Substitutions in a minibinder against a DUF6916 domain-containing protein

The target is a DUF6916 domain-containing protein from a Pseudomonadota bacterium, and the sequence used may represent a single domain. Its binding site consists mainly of β-strands and adjoining loops.

Target sequence: MIDQLQKNSFEPHLHTIFTIHPEGVEEPVEVTLVEVVGSESKAMTQFSALFKAAAGVFLPQGTYRIGHKQMGKHDLFLVPVVDTEGGADPLYQAAFSRLNNTNDKK

Starting binder sequence (90 residues): SLPQEAEILRQLNQQIQLLYEAKEELAKMPNVDPGDVERVQREIEKAEGMPISEKYKEIIYIFKLLISFFNKYEELEEEEEEAEEEEEEN

Here is the predicted structure of the unmutated complex.
Amino acid sequence: MIDQLQKNSFEPHLHTIFTIHPEGVEEPVEVTLVEVVGSESKAMTQFSALFKAAAGVFLPQGTYRIGHKQMGKHDLFLVPVVDTEGGADPLYQAAFSRLNNTNDKK
Amino acid sequence: SLPQEAEILRQLNQQIQLLYEAKEELAKMPNVDPGDVERVQREIEKAEGMPISEKYKEIIYIFKLLISFFNKYEELEEEEEEAEEEEEEN
């Protein structure tokens, strides 16, 4: 069974290096996982993983193959985001949202 | 390019559809304040009108808002269940 990525799939790897393999670019882009935040309820799961890149890196919004020594390879939709804490480093967010099976009142 | 932009829009529209579905699930919960559901509806409509560069950020905000409301009402439901169990034991 292929495990679905969860918030706790990422949390052990905070501050480690991931590699992004953009289409048409032979050099992988190294990014660091700097934040994993999210909220969960019985009805819905949402979390985000935030990756910081070196100054000058630009990745347009899109789906990228991302690799990590321990997590392996995954296709993630990355969106450039602005650092709300005032930093200037390029940041990229992967968000995961799903409705759980919520008909559990009985 | 245009094909990439179209694919991005499809993915964002799928997220918008998920937001509407989640709003409908929220509206089904017991004792939900209609104002909370209306706020979610208004935020989704706001996100639909945003340019691509801002739409994603708003969509994520709305997911977080929905989760906050789900947690609020799920916790109230759990408290009611616990109180009922205690009354039955007494």

The binder meets the site with helices 1 and 3. All structures and binding effects described here are computed, not measured. Each variant is compared with its parent, the best design so far, and substitutions always refer to the binder.

1. N71Y/E79A pushes predicted binding upward. On helix 3, Asn71 packs against target Ser41 and hydrogen-bonds to the Glu40 backbone. Tyr71 keeps both interactions and lays its larger side chain along target Ser39 and Glu40. Position 79 has no stable contact before or after. The added coverage may explain the gain, but neither substitution is tested alone. Both are carried forward.

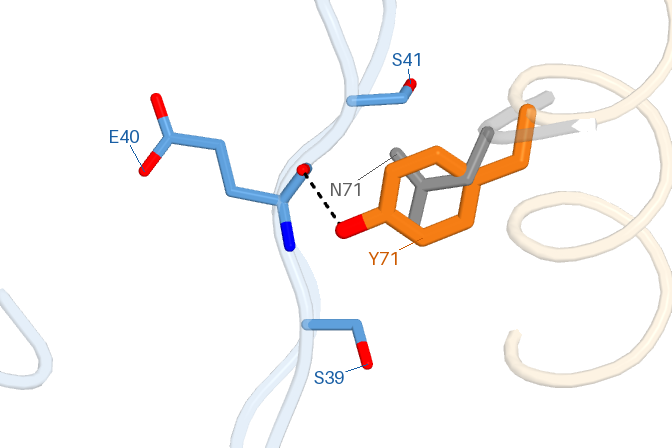
N71Y beside target Ser39, Glu40 and Ser41, with the old side chain in gray, the new one in orange and target residues in blue. Here and below, any dashes link polar atoms that lie close in one sampled model; the text counts only contacts that most of the models share.

2. The I60M change seems to help predicted binding and is retained. Both side chains pack against target Ala95 from helix 3. Elsewhere, binder Gln11 loses its hydrogen bond to target Thr63, and binder Ile67 loses contact with target Thr45. Unbranched, flexible methionine may settle better over the small alanine, although the contacts alone do not explain the gain.

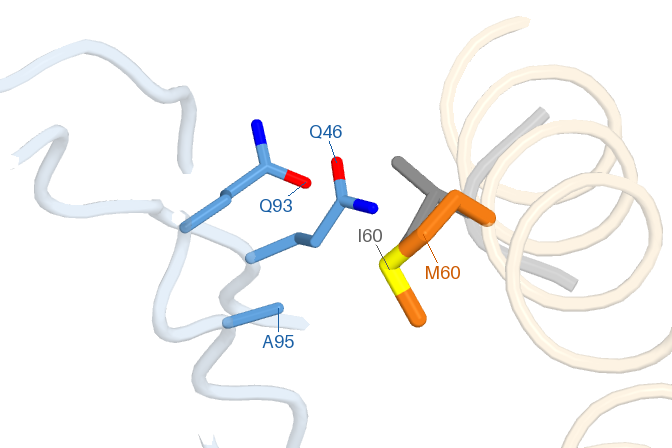
I60M with target Gln46, Gln93 and Ala95.

3. M29Y is predicted to enhance affinity and joins the parent. The position lies in a binder loop, and neither methionine nor tyrosine touches the target consistently. Any benefit is presumably indirect.

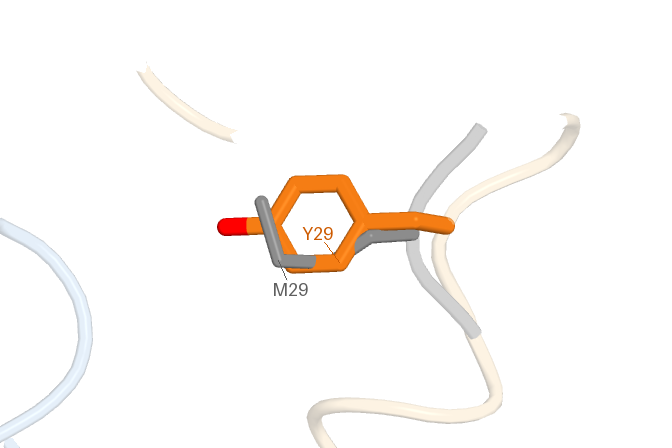
M29Y, with no target residue near enough to be drawn.

4. Introduced into the parent, M60W produces a loss in predicted binding and is dropped. Tryptophan keeps the contact with target Ala95 and also reaches Gln46 and Ser48. Binder Gln11 regains target Thr63, and binder Ile67 gains Ser39 and Glu40. However, binder Ala22 loses target Met44, and binder Phe63 loses Gln46. The rigid indole may shift the helices, so that extra contact comes at the expense of overall fit.

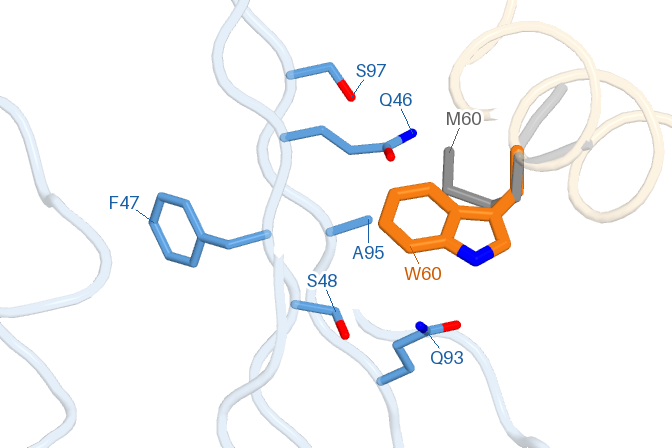
M60W with target Gln46, Phe47, Ser48, Gln93, Ala95 and Ser97.

5. E78D can be called neutral for predicted binding. Glu78, on helix 3, only grazes target Lys42 in the parent, whereas the shorter aspartate forms a salt bridge with it. Ion pairs at an interface edge often contribute little because water competes for both charges, which may apply here. The parent is unchanged.

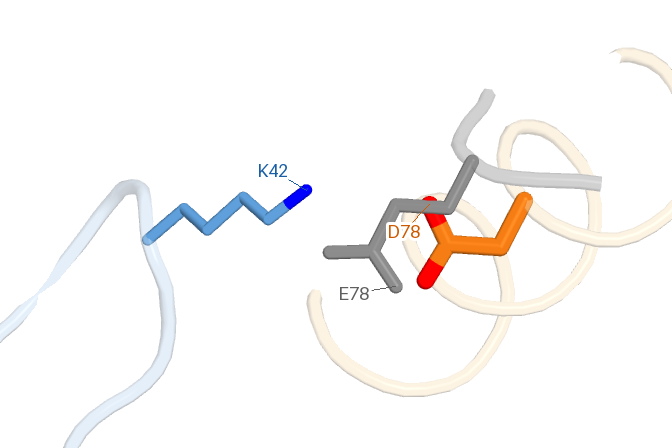
E78D beside target Lys42.

6. The result for F63L is that predicted binding is essentially unaffected. Like Phe63, leucine packs against target Met44, Gln46 and Ser97 from helix 3, while binder Leu18 gains contact with target Met44 and Arg98. A sizeable hydrophobic side chain apparently suffices, with or without a ring. Phe63 stays.

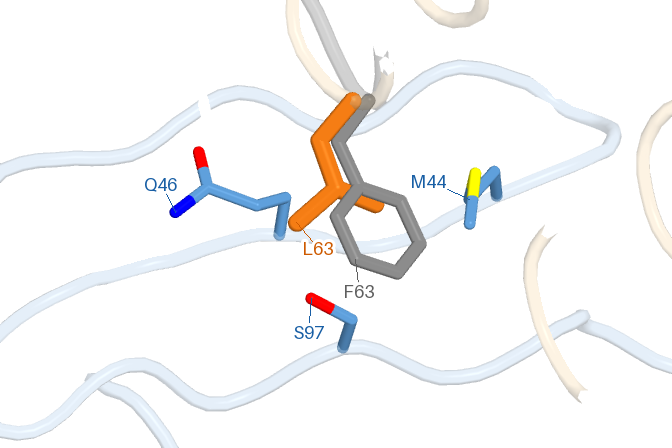
F63L with target Met44, Gln46 and Ser97.

7. I8Y/Y56Q pushes predicted binding sharply downward and is discarded. On helix 1, Tyr8 keeps the isoleucine's contacts with target Gln61 and Phe77 and adds Val79. On helix 3, Tyr56 packs against target Val79, Gln93 and Ala95 and hydrogen-bonds to Gln93, whereas glutamine retains only Val79. Losing a ring that covers nonpolar surface and positions a hydroxyl is a plausible cause, but crowding by Tyr8 cannot be excluded.

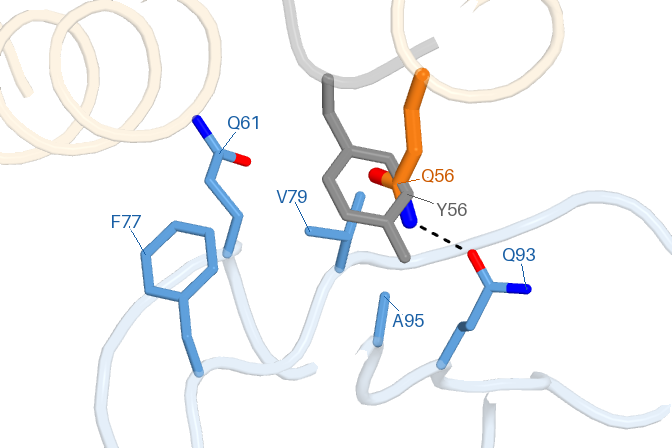
Y56Q with target Gln61, Phe77, Val79, Gln93 and Ala95.

8. The Y71F change seems to do little to predicted binding. Removing the hydroxyl eliminates the hydrogen bond to the target Glu40 backbone, but the ring still packs against Glu40 and Ser41 and also touches Ser39. This suggests that the bond is dispensable when an aromatic ring covers the strand. The parent keeps Tyr71.

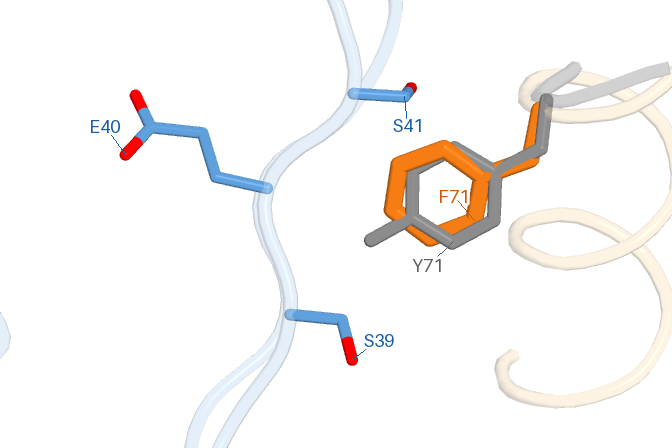
Y71F beside target Ser39, Glu40 and Ser41.

9. L18V/E78S is predicted to be affinity-neutral and is not adopted. Leu18, on helix 1, packs against target Ser97 and Leu99, while the shorter valine only brushes Met44, Ser97 and Arg98. Ser78, like the glutamate, makes marginal contact with target Lys42. Unless the two effects cancel, close packing at position 18 is not essential.

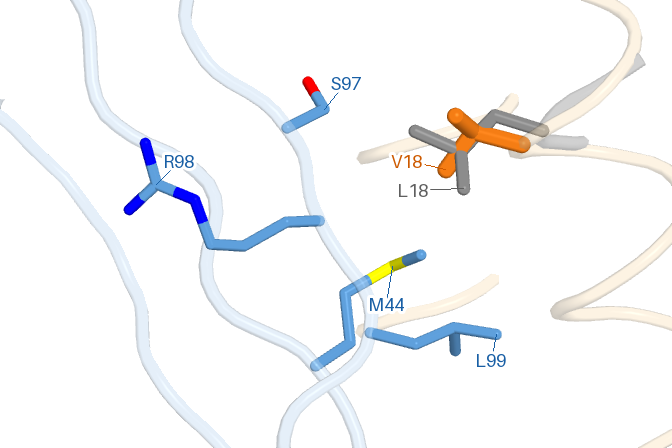
L18V with target Met44, Ser97, Arg98 and Leu99.

10. Introduced into the parent, A22K/K28R produces a large loss in predicted binding and is discarded. Both positions are on helix 1, where Ala22 packs against target Met44 and Lys28 lies at the fringe near target Lys105 and Lys106. The variant has no reliably modelled bound arrangement, so its contacts cannot be read. A charge beside the nonpolar methionine may be costly, but the two substitutions are not separated.

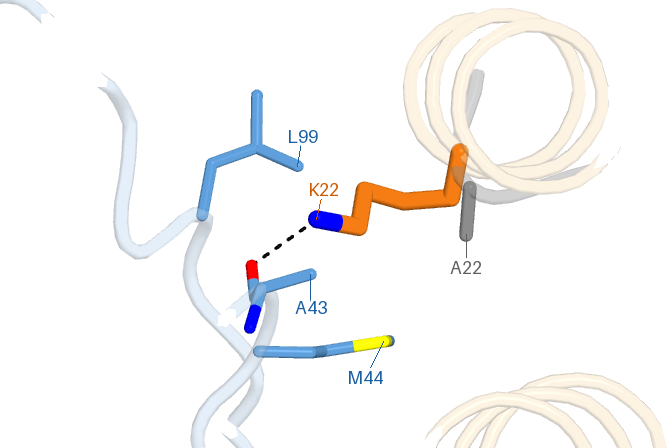
A22K with target Ala43, Met44 and Leu99.

11. Q11R/E77R can be called unfavorable for predicted binding and is dropped. On helix 1, Arg11 keeps the glutamine's packing against target Phe77 and adds packing and a hydrogen bond with Thr63. On helix 3, binder Glu77 forms a salt bridge with target Lys105, whereas arginine loses it and sits near the like-charged Lys106. The charge reversal is the likelier cause, though it is not isolated.

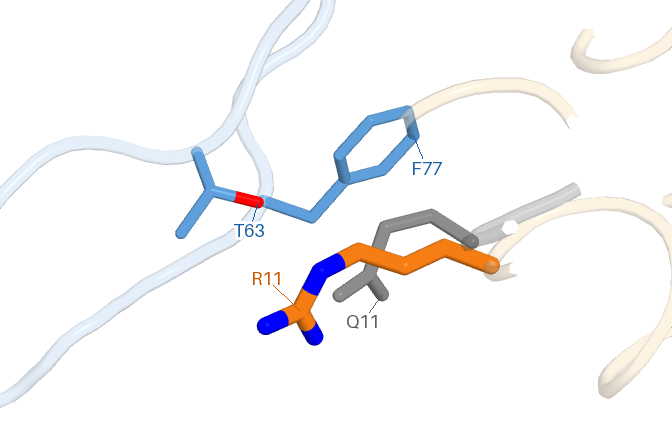
Q11R with target Thr63 and Phe77.

12. The result for A22F/I52H is poorer predicted binding. Phe22 reaches beyond target Met44 to Ser97, Arg98 and Leu99. On helix 3, Ile52 has a backbone hydrogen bond with target Gln61, which His52 only grazes. Binder Leu66 and Ile67 gain target Met44 and Ser39, respectively, but binder Leu18 loses Leu99 and binder Tyr56 loses Ala95. Either the added bulk or the lost bond could be responsible, and neither substitution is kept.

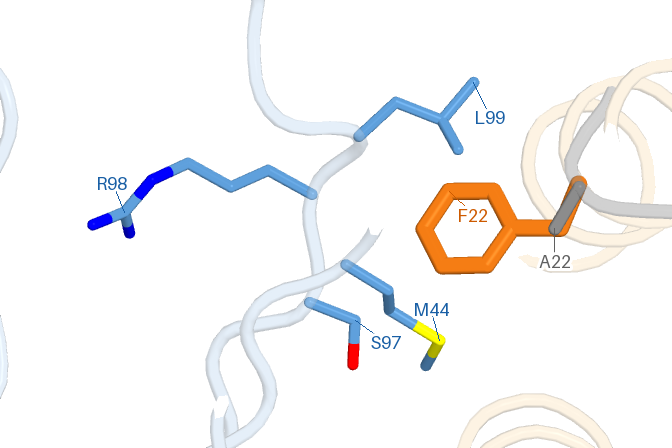
A22F with target Met44, Ser97, Arg98 and Leu99.

13. E78Q leaves predicted binding about where it was. The uncharged glutamine gives up even the marginal contact with target Lys42. Together with the aspartate and serine variants, this suggests that charge matters little at position 78. Glu78 stays.

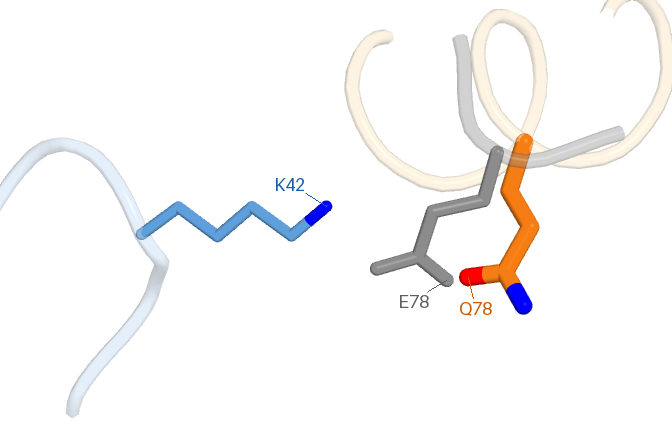
E78Q beside target Lys42.

14. The L18Y change seems to hurt predicted binding severely and is discarded. Leucine fits against target Ser97 and Leu99, but with tyrosine the complex cannot be modelled with confidence. Since valine is tolerated in variant 9, the likely problem is a large ring with a polar tip in a confined space.

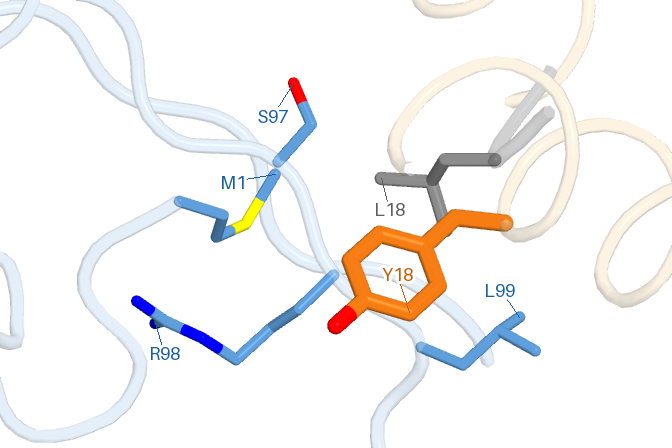
L18Y with target Met1, Ser97, Arg98 and Leu99.

15. A22I is predicted to be affinity-neutral and is not adopted. Isoleucine keeps the alanine's contact with target Met44 and adds Leu99, while binder Ile67 gains target Ser39 and Glu40. In exchange, binder Leu18 loses Leu99 and binder Phe63 loses Met44. The larger side chain appears mostly to take over surface that its neighbors already cover.

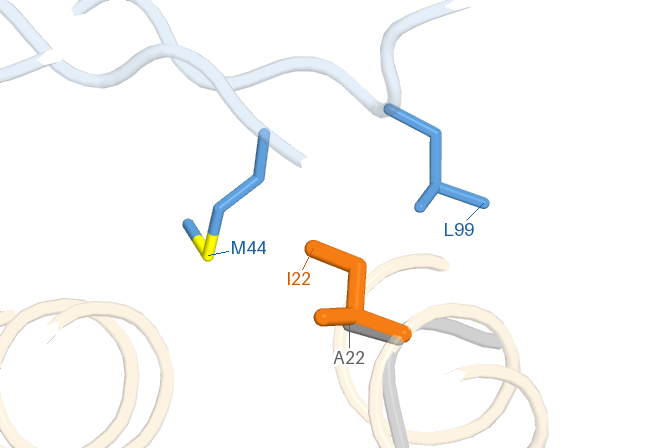
A22I with target Met44 and Leu99.

16. Introduced into the parent, Q15M/I67M produces a gain in predicted binding, and both substitutions are kept. On helix 1, Gln15 only brushes target Ser97, whereas methionine packs against target Phe77, a suitable partner for its nonpolar, sulfur-containing chain. On helix 3, Ile67 contacts target Met44, and Met67 extends this to Ser39, Glu40 and Ser41. Both plausibly improve packing, but their separate contributions are unknown.

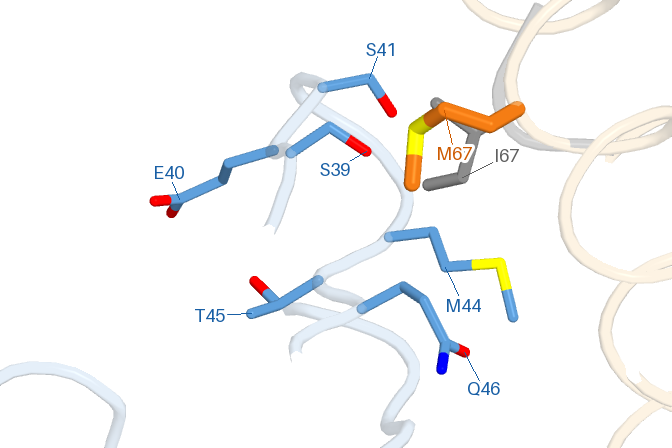
I67M with target Ser39, Glu40, Ser41, Met44, Thr45 and Gln46.

Variant 16 is the best design overall and carries Q15M/M29Y/I60M/I67M/N71Y/E79A. Its predicted binding is far better than that of the starting design, and its interface is modelled with confidence.

Final binder sequence: SLPQEAEILRQLNQMIQLLYEAKEELAKYPNVDPGDVERVQREIEKAEGMPISEKYKEIMYIFKLLMSFFYKYEELEEAEEEAEEEEEEN

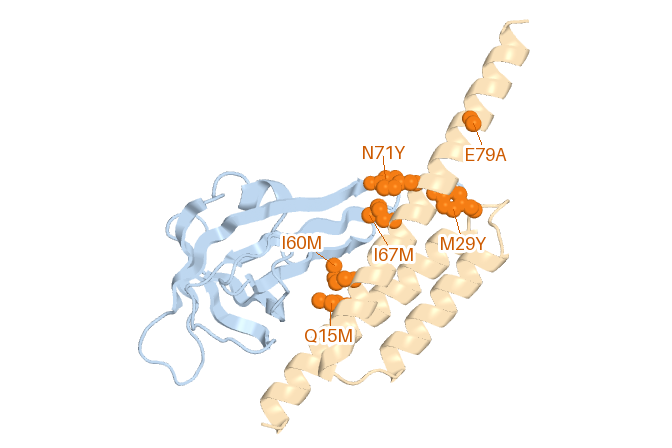
The final complex, with the target in pale blue, the binder in pale orange and side chains that differ from the start as orange spheres.

For this target, the predictions favor closely fitted, largely nonpolar packing across the strands. Binder Ile8, Gln11, Leu12 and Met15 gather around target Phe77. Binder Tyr56 spans target Val79, Gln93 and Ala95, with methionine preferred to isoleucine or tryptophan at neighboring position 60. Target Met44 is covered by alanine or isoleucine at binder position 22, phenylalanine or leucine at 63, and binder Met67 and Phe70. An aromatic ring at position 71 suits the target strand from Ser39 to Ser41, and an aliphatic residue at 18 suits the surface near target Ser97.

Polar contacts in the favored design include binder Ile52 with target Gln61, binder Glu74 with target Ser41 and the following loop backbone, and binder Glu77 with target Lys105. Position 78 appears permissive. The predictions argue most directly against tyrosine at 18 and tryptophan at 60. With less certainty, because the evidence comes from paired substitutions, they also discourage lysine or phenylalanine at 22, removing the ring at 56 and placing a positive charge at 77.